# Side-chain swaps in a minibinder against an AraC/XylS-type protein

The target is an HTH araC/xylS-type domain-containing protein from Chitinophagaceae.

Target sequence: MKLPITTLFRHLGFSKVNASKNSGIHLSSDKINLLIHEMDSIMGHQQPFLNSGYSIKNLADDLHIHSYQLSGILNQHMGKNFNNYLNKYRVEYGKELIHRGDIINLNLKGLAQKCGFNNRNSFTAAFKKHTGYTPSIYSKLHKSSQLNEVA

Starting binder: PSKAEFDAMVRDLRRKVEALKPMAERFDAGDYAVARELYREAMRLLDEAEGIRQRMDDAGIENEMLDRILMVLMQLRDALEEHEEEQRRAQ

Predicted complex (target, then binder):
Amino acid sequence: MKLPITTLFRHLGFSKVNASKNSGIHLSSDKINLLIHEMDSIMGHQQPFLNSGYSIKNLADDLHIHSYQLSGILNQHMGKNFNNYLNKYRVEYGKELIHRGDIINLNLKGLAQKCGFNNRNSFTAAFKKHTGYTPSIYSKLHKSSQLNEVA
Amino acid sequence: PSKAEFDAMVRDLRRKVEALKPMAERFDAGDYAVARELYREAMRLLDEAEGIRQRMDDAGIENEMLDRILMVLMQLRDALEEHEEEQRRAQ
Repeated sequence: MKLPITTLFRHLGFSKVNASKNSGIHLSSDKINLLIHEMDSIMGHQQPFLNSGYSIKNLADDLHIHSYQLSGILNQHMGKNFNNYLNKYRVEYGKELIHRGDIINLNLKGLAQKCGFNNRNSFTAAFKKHTGYTPSIYSKLHKSSQLNEVA
Repeated sequence: PSKAEFDAMVRDLRRKVEALKPMAERFDAGDYAVARELYREAMRLLDEAEGIRQRMDDAGIENEMLDRILMVLMQLRDALEEHEEEQRRAQ
């Protein structure tokens, strides 16, 4: 027997933990795990996160599922929204660019753009959220680490 | 827009979604005459919510309530579509 659709409106109340992991996604746990692996494979091989216009609909289409299913997987199983999920990969890419020395000759706008961010502020915020440091401070710490290794 | 301005947009959207509740109650009670109007309104609000989500993503701003609103509207859409499909199959 299906639950009343009015139960959906409880999610709009005060923030209490409520639905089971699979509530409303309509996918088995095994399928969800397979999709999470496929998401990581897409990110690793196609790097779609470098495109600033890459959307949740694009990834859902690539996975052959509905956007709400992907949103549910991200929120209920990974603890992220889509923007937060993409920014993880974008920031990791930014760390690689800094390690290669690309920040030495780039302004922050240029670095942000290479990582798929629309602007410097979004890049800096995401970078600090994921690493604990701004890109500038991170670059300085990386230089200190490299100098210590030479010694 | 600022985070405060986005939060206000989300609060306004939440009120609009909650206003669907009387039709949802009638649907749950077996009054399926409301199904088409409920679906149309849910889809309109889903379009609005997705637009706000995109603008917030572009600004690097997050709002947990908006994510919940999107989930509610998507599940409402899917439940009403499934109801329509079941009515066709029951013939």

All structures and outcomes here are computed predictions, untested by experiment.

## Candidate 1

The binder swaps are E to F at position 50, D to N at 57, I to L at 61 and E to Q at 62. D57 rests against target N83 and E62 pairs with target K129; E50 and I61 lack steady partners.

As far as binding goes, the set is predicted to be beneficial, and it becomes the current lead. The pose shifts: binder M74 and D78 leave target Y68, Q62 forms a backbone hydrogen bond with target K21, and binder D7 engages target A19 and S20. The other new residues only graze the target, so the gain may reflect the repositioning as a whole.

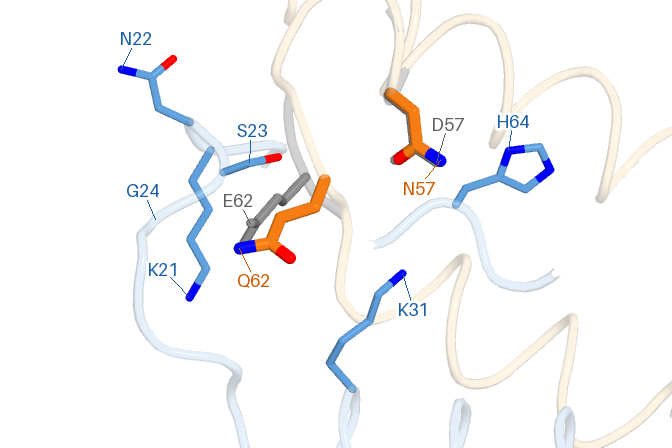
Swaps E to Q at 62 and D to N at 57 (old gray, new orange), overlaid in the new pose near target K21, S23 and H64 (blue). These views use one predicted model apiece and draw its polar contacts as dashes; the text follows the consensus of the predictions, so the two can differ.

## Candidate 2

The swaps are D to N at position 28 and L to A at 61. In helix 1, D28 hydrogen-bonds to target T6 and the backbone of I5 and T6; loop residue L61 brushes target K21 to S23.

Predicted binding goes down, and the lead stands. No reliable pose emerges. Asparagine may suit those backbone NH groups less well than charged aspartate, though neither swap is isolated.

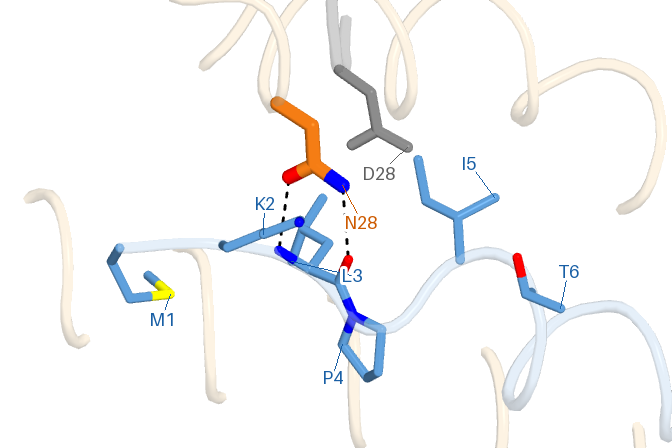
D to N at 28, near target P4, I5 and T6.

## Candidate 3

This candidate changes R to F at position 53, D to T at 67, R to M at 68 and E to D at 81. R53, D67 and R68 form salt bridges with target E38, K31 and D30, respectively; E81 hydrogen-bonds to target H45.

The variant is predicted to bind less tightly than the current lead and is dropped. Its placement is uncertain, perhaps because several charge pairs vanish together.

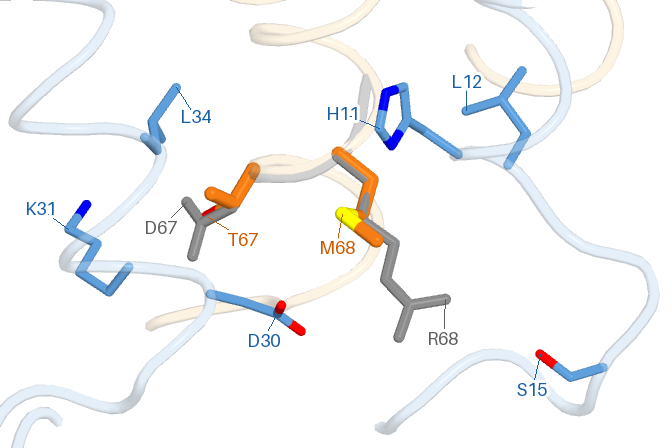
R to M at 68 and D to T at 67, overlaid on the earlier pose near target D30 and K31.

## Candidate 4

The swaps are Q to R at position 54 and E to H at 82. Q54 hydrogen-bonds to target H64, while E82 just reaches target K2.

Introduced into this binder, the pair is a predicted improvement and is kept. H82 hydrogen-bonds to target K2, whereas R54 has no steady partner. The new bond may contribute, but the effects cannot be separated.

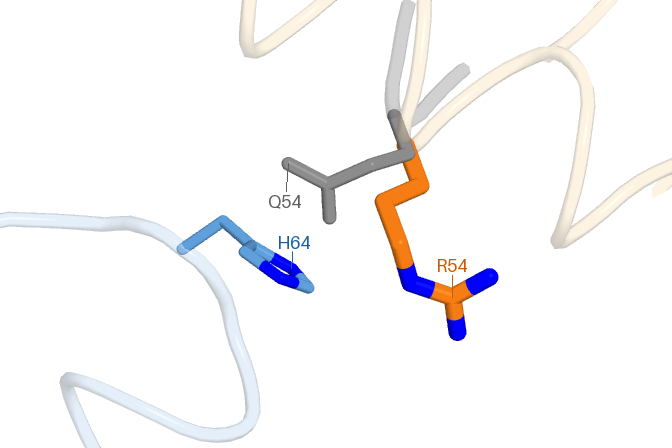
Q to R at 54, near target H64.

## Candidate 5

Here the swaps are R to F at position 53 and Q to E at 62. R53, in helix 2, pairs with target E38 but lies near the like charge of target K31. Q62 contacts target K21 and S23.

Introducing both is expected to raise binding, giving a new lead. F53 nestles against target K31, L35 and I65, while E62 keeps the loop contacts and adds a salt bridge to that lysine. Plausibly, target K31 prefers a nonpolar neighbor and an opposite charge to a repelling arginine.

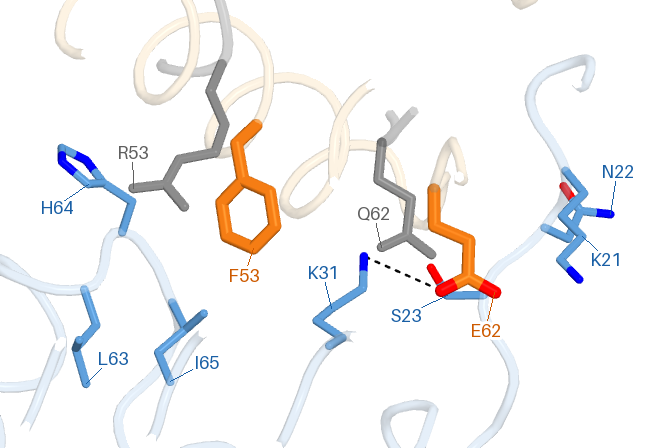
Q to E at 62 and R to F at 53, near target K21, K31 and I65.

## Candidate 6

The swaps are A to E at position 33, F to E at 50, F to R at 53 and R to Q at 54. A33 has no steady partner. F50 touches target E38 and H64, F53 touches target K31, L35 and I65, and R54 now leans on target H64.

With these swaps, the binder is expected to bind far less tightly, so the lead stands. No dependable pose results. Replacing both aromatic rings with charged groups probably removes helix 2's nonpolar footing.

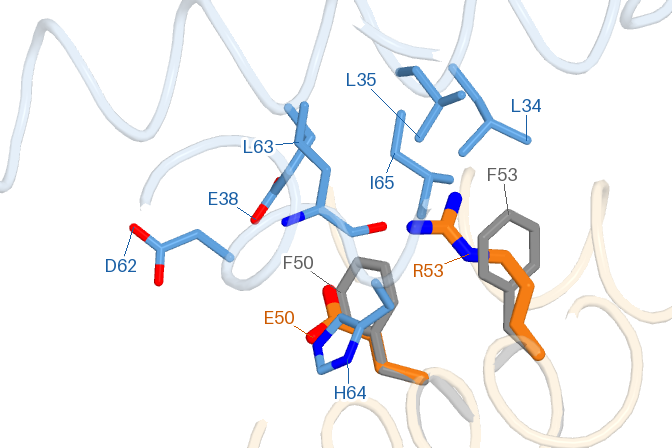
F to R at 53 and F to E at 50, overlaid on the earlier pose near target L35, E38 and H64.

## Candidate 7

This candidate combines E to I at position 18 with M to E at 56. E18 lies against target L12, and M56 skims target S20.

For binding, the pair is predicted to be strongly detrimental and is discarded. The pose is unresolved, and these modest contacts do not explain so large a loss.

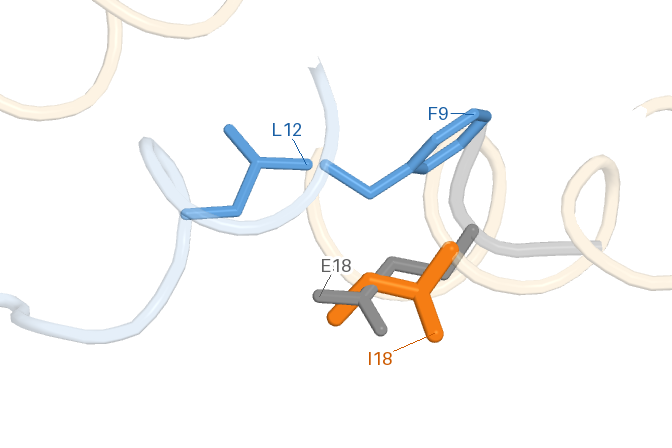
E to I at 18, near target F9 and L12.

## Candidate 8

The swaps are F to E at position 50, R to Q at 54 and L to I at 61. F50 touches target E38 and H64, and R54 also meets that histidine. L61 touches target N22, with a backbone hydrogen bond to target S23.

Modelled binding goes down sharply, leaving the lead unchanged. The pose shifts: E50 and I61 lack steady contacts, Q54 grazes target I56, and binder D7 leaves target A19. A glutamate at 50 may be repelled by target E38.

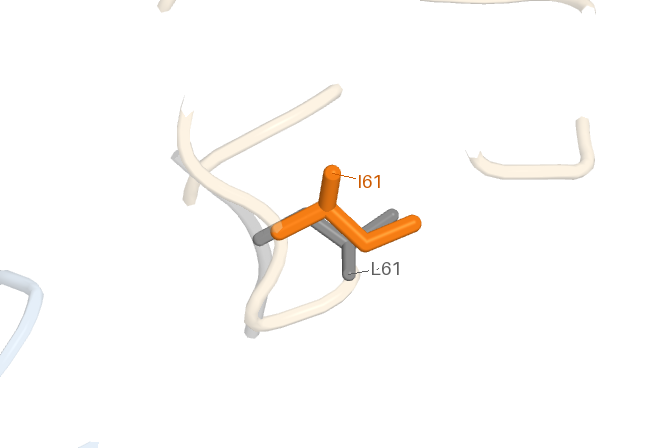
L to I at 61, overlaid in the new pose, with no target residue close enough to draw.

## Candidate 9

The swaps are F to V at position 50 and E to Q at 62. F50 contacts target E38 and H64, and E62 forms the salt bridge with target K31.

This variant is predicted to bind much less tightly than the current lead and is set aside. V50 reaches only target H64; Q62 keeps its backbone bond to target K21 but loses the bridge. Because Q62 appears in earlier leads, the smaller side chain at 50 may account for part of the drop.

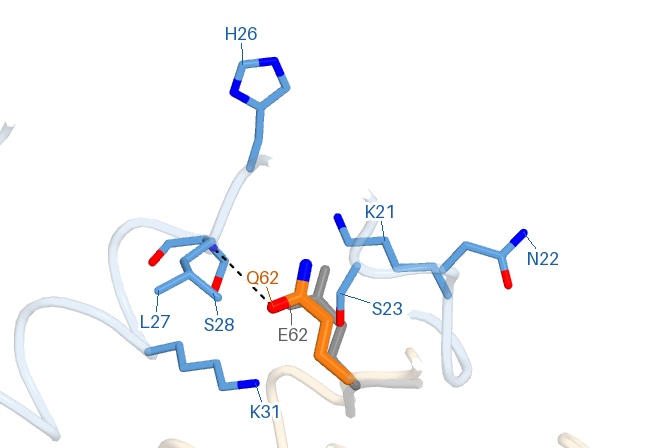
E to Q at 62, near target K21, S28 and K31.

## Candidate 10

This candidate changes K to Y at position 3 and E to H at 64. K3 rests on target S20, and E64 lightly touches target N18.

In this binder, the pair is a predicted setback and is not kept. Y3 hydrogen-bonds to the backbone of target A19 and H64 meets target V17, but binder D7 loses its hold on target A19 and S20. The new contacts may displace more valuable ones.

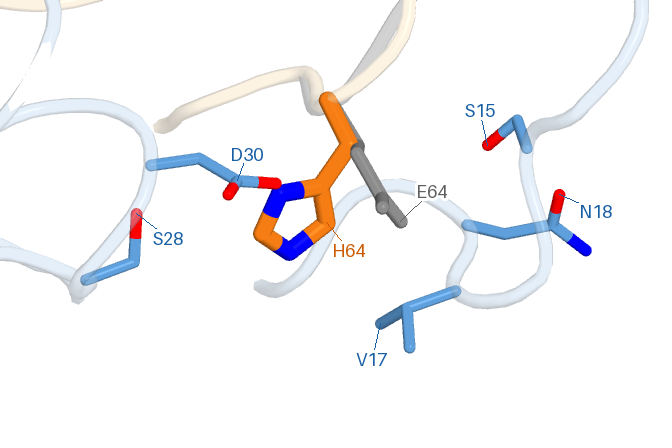
E to H at 64, near target V17 and N18.

## Candidate 11

The swaps are M to N at position 56, D to N at 58 and A to Y at 79. D58 hydrogen-bonds to target H66; M56 and A79 graze target S20 and I5, respectively.

Introducing them is predicted to lower binding greatly, and the lead stands. No clear pose emerges. Tyrosine might crowd target I5, or methionine 56, also replaced in candidate 7, might support the binder's fold.

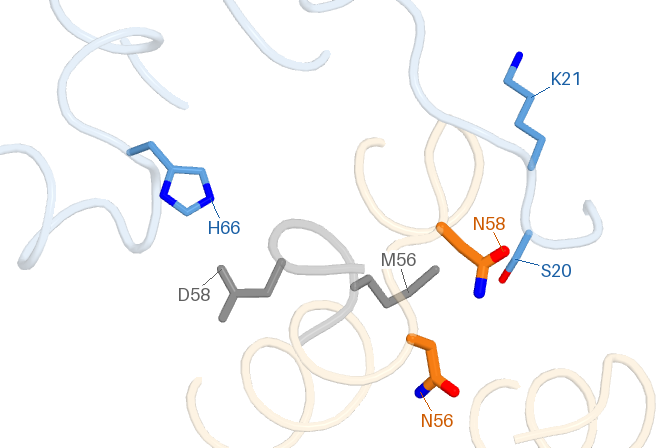
D to N at 58 and M to N at 56, overlaid on the earlier pose near target S20 and H66.

## Candidate 12

The swaps are R to Q at position 54, D to L at 67 and E to N at 81. R54 touches target H64, D67 pairs with target K31 and touches L34, and E81 hydrogen-bonds to target H45.

With these swaps, the binder is expected to bind more tightly, and it becomes the current lead. Q54 hydrogen-bonds to target H64, L67 lies along target D30 and K31, and N81 has no steady partner. Binder N57 gains a hydrogen bond to target K31, which, with the leucine packing, may offset the lost salt bridge.

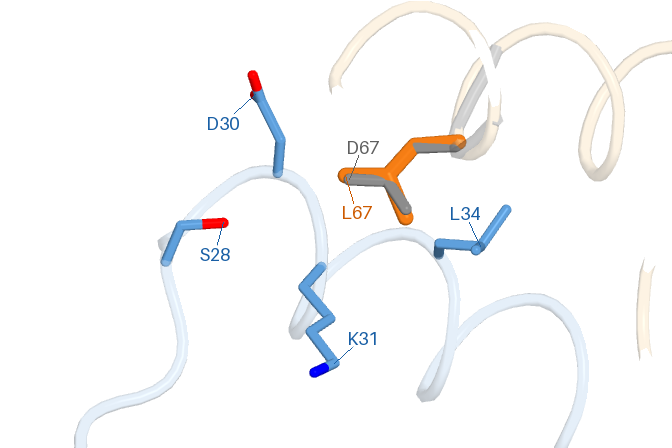
D to L at 67, near target D30, K31 and L34.

## Candidate 13

This candidate changes D to N at position 7, F to R at 53, M to A at 65 and Q to R at 75. D7 hydrogen-bonds to target S20, and F53 contacts target K31, L35, H64 and I65. M65 brushes target L12, and Q75 touches target L8.

As far as binding goes, the set is predicted to be highly detrimental and is dropped. Its pose is uncertain. Returning arginine to the vicinity of target K31 is one plausible cause.

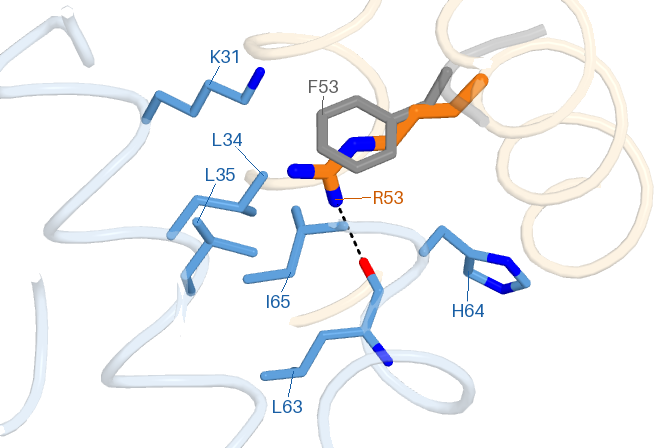
F to R at 53, near target K31, L35 and I65.

## Candidate 14

The swaps are E to D at position 18, L to A at 67, R to Y at 68 and Q to R at 75. E18 grazes target L12, L67 contacts target D30 and K31, R68 meets target H11, and Q75 meets target L8.

Computed binding falls steeply, so the lead stands. The binder cannot be reliably placed. Alanine may sacrifice packing, and arginine 75, shared with candidate 13, may sit poorly against nonpolar target L8.

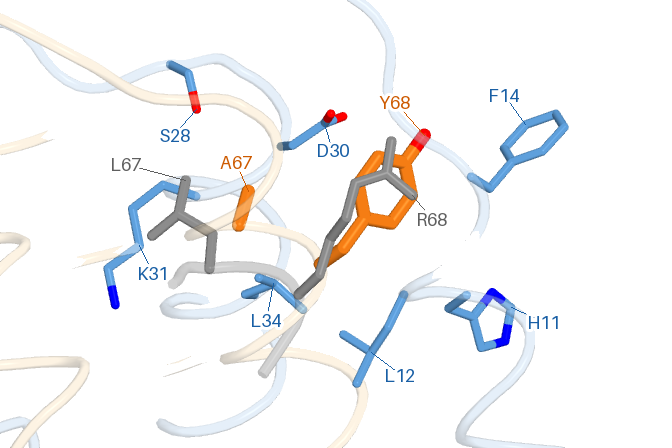
R to Y at 68 and L to A at 67, near target H11, D30 and K31.

## Candidate 15

The swaps are D to Y at position 7, D to W at 28, M to I at 71 and M to Y at 74. D7 hydrogen-bonds to target S20, D28 to target I5 and T6, and both methionines touch target L34.

This variant is predicted to bind far less tightly than the current lead and is discarded. No convincing pose forms. Bulky rings probably cannot reproduce the aspartates' hydrogen bonds, and stiffer side chains may fit less well than methionine.

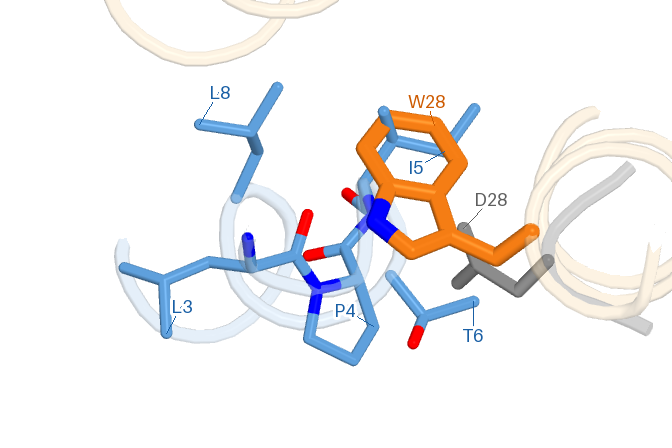
D to W at 28, overlaid on the earlier pose near target P4, I5 and T6.

## The resulting design

Candidate 12 is the best overall, with predicted binding far better than the start. It carries F50, R53's replacement F53, N57, L61, L67, N81 and H82; positions 54 and 62 have returned to their original residues.

Final binder: PSKAEFDAMVRDLRRKVEALKPMAERFDAGDYAVARELYREAMRLLDEAFGIFQRMNDAGLENEMLLRILMVLMQLRDALNHHEEEQRRAQ

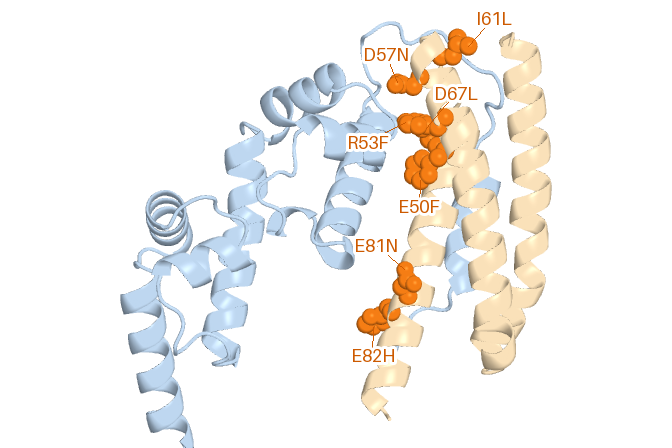
The final complex, with the target pale blue, the binder pale orange and side chains differing from the start as orange spheres.

## What this target wants from a binder

Because every candidate combines swaps, these preferences are inferences. The predictions favor phenylalanines at binder positions 50 and 53, against the patch formed by target L35, H64 and I65. Around target K31, they favor nonpolar F53 and L67, polar N57 and acidic E62, with L61 resting on target N22. They also favor keeping aspartates at 7 and 28, whose short side chains hydrogen-bond to the target's backbone.

Binder V17, L20, A24, F27, V72 and L76 cover nonpolar target I5, L8, F9 and L12, although no swap tests them. Position 54 accommodates either glutamine or arginine.

The predictions disfavor combinations that shrink or charge position 50, restore arginine at 53, place arginine at 75, make position 56 polar, or disturb the hydrogen bonds of binder D7 and D28.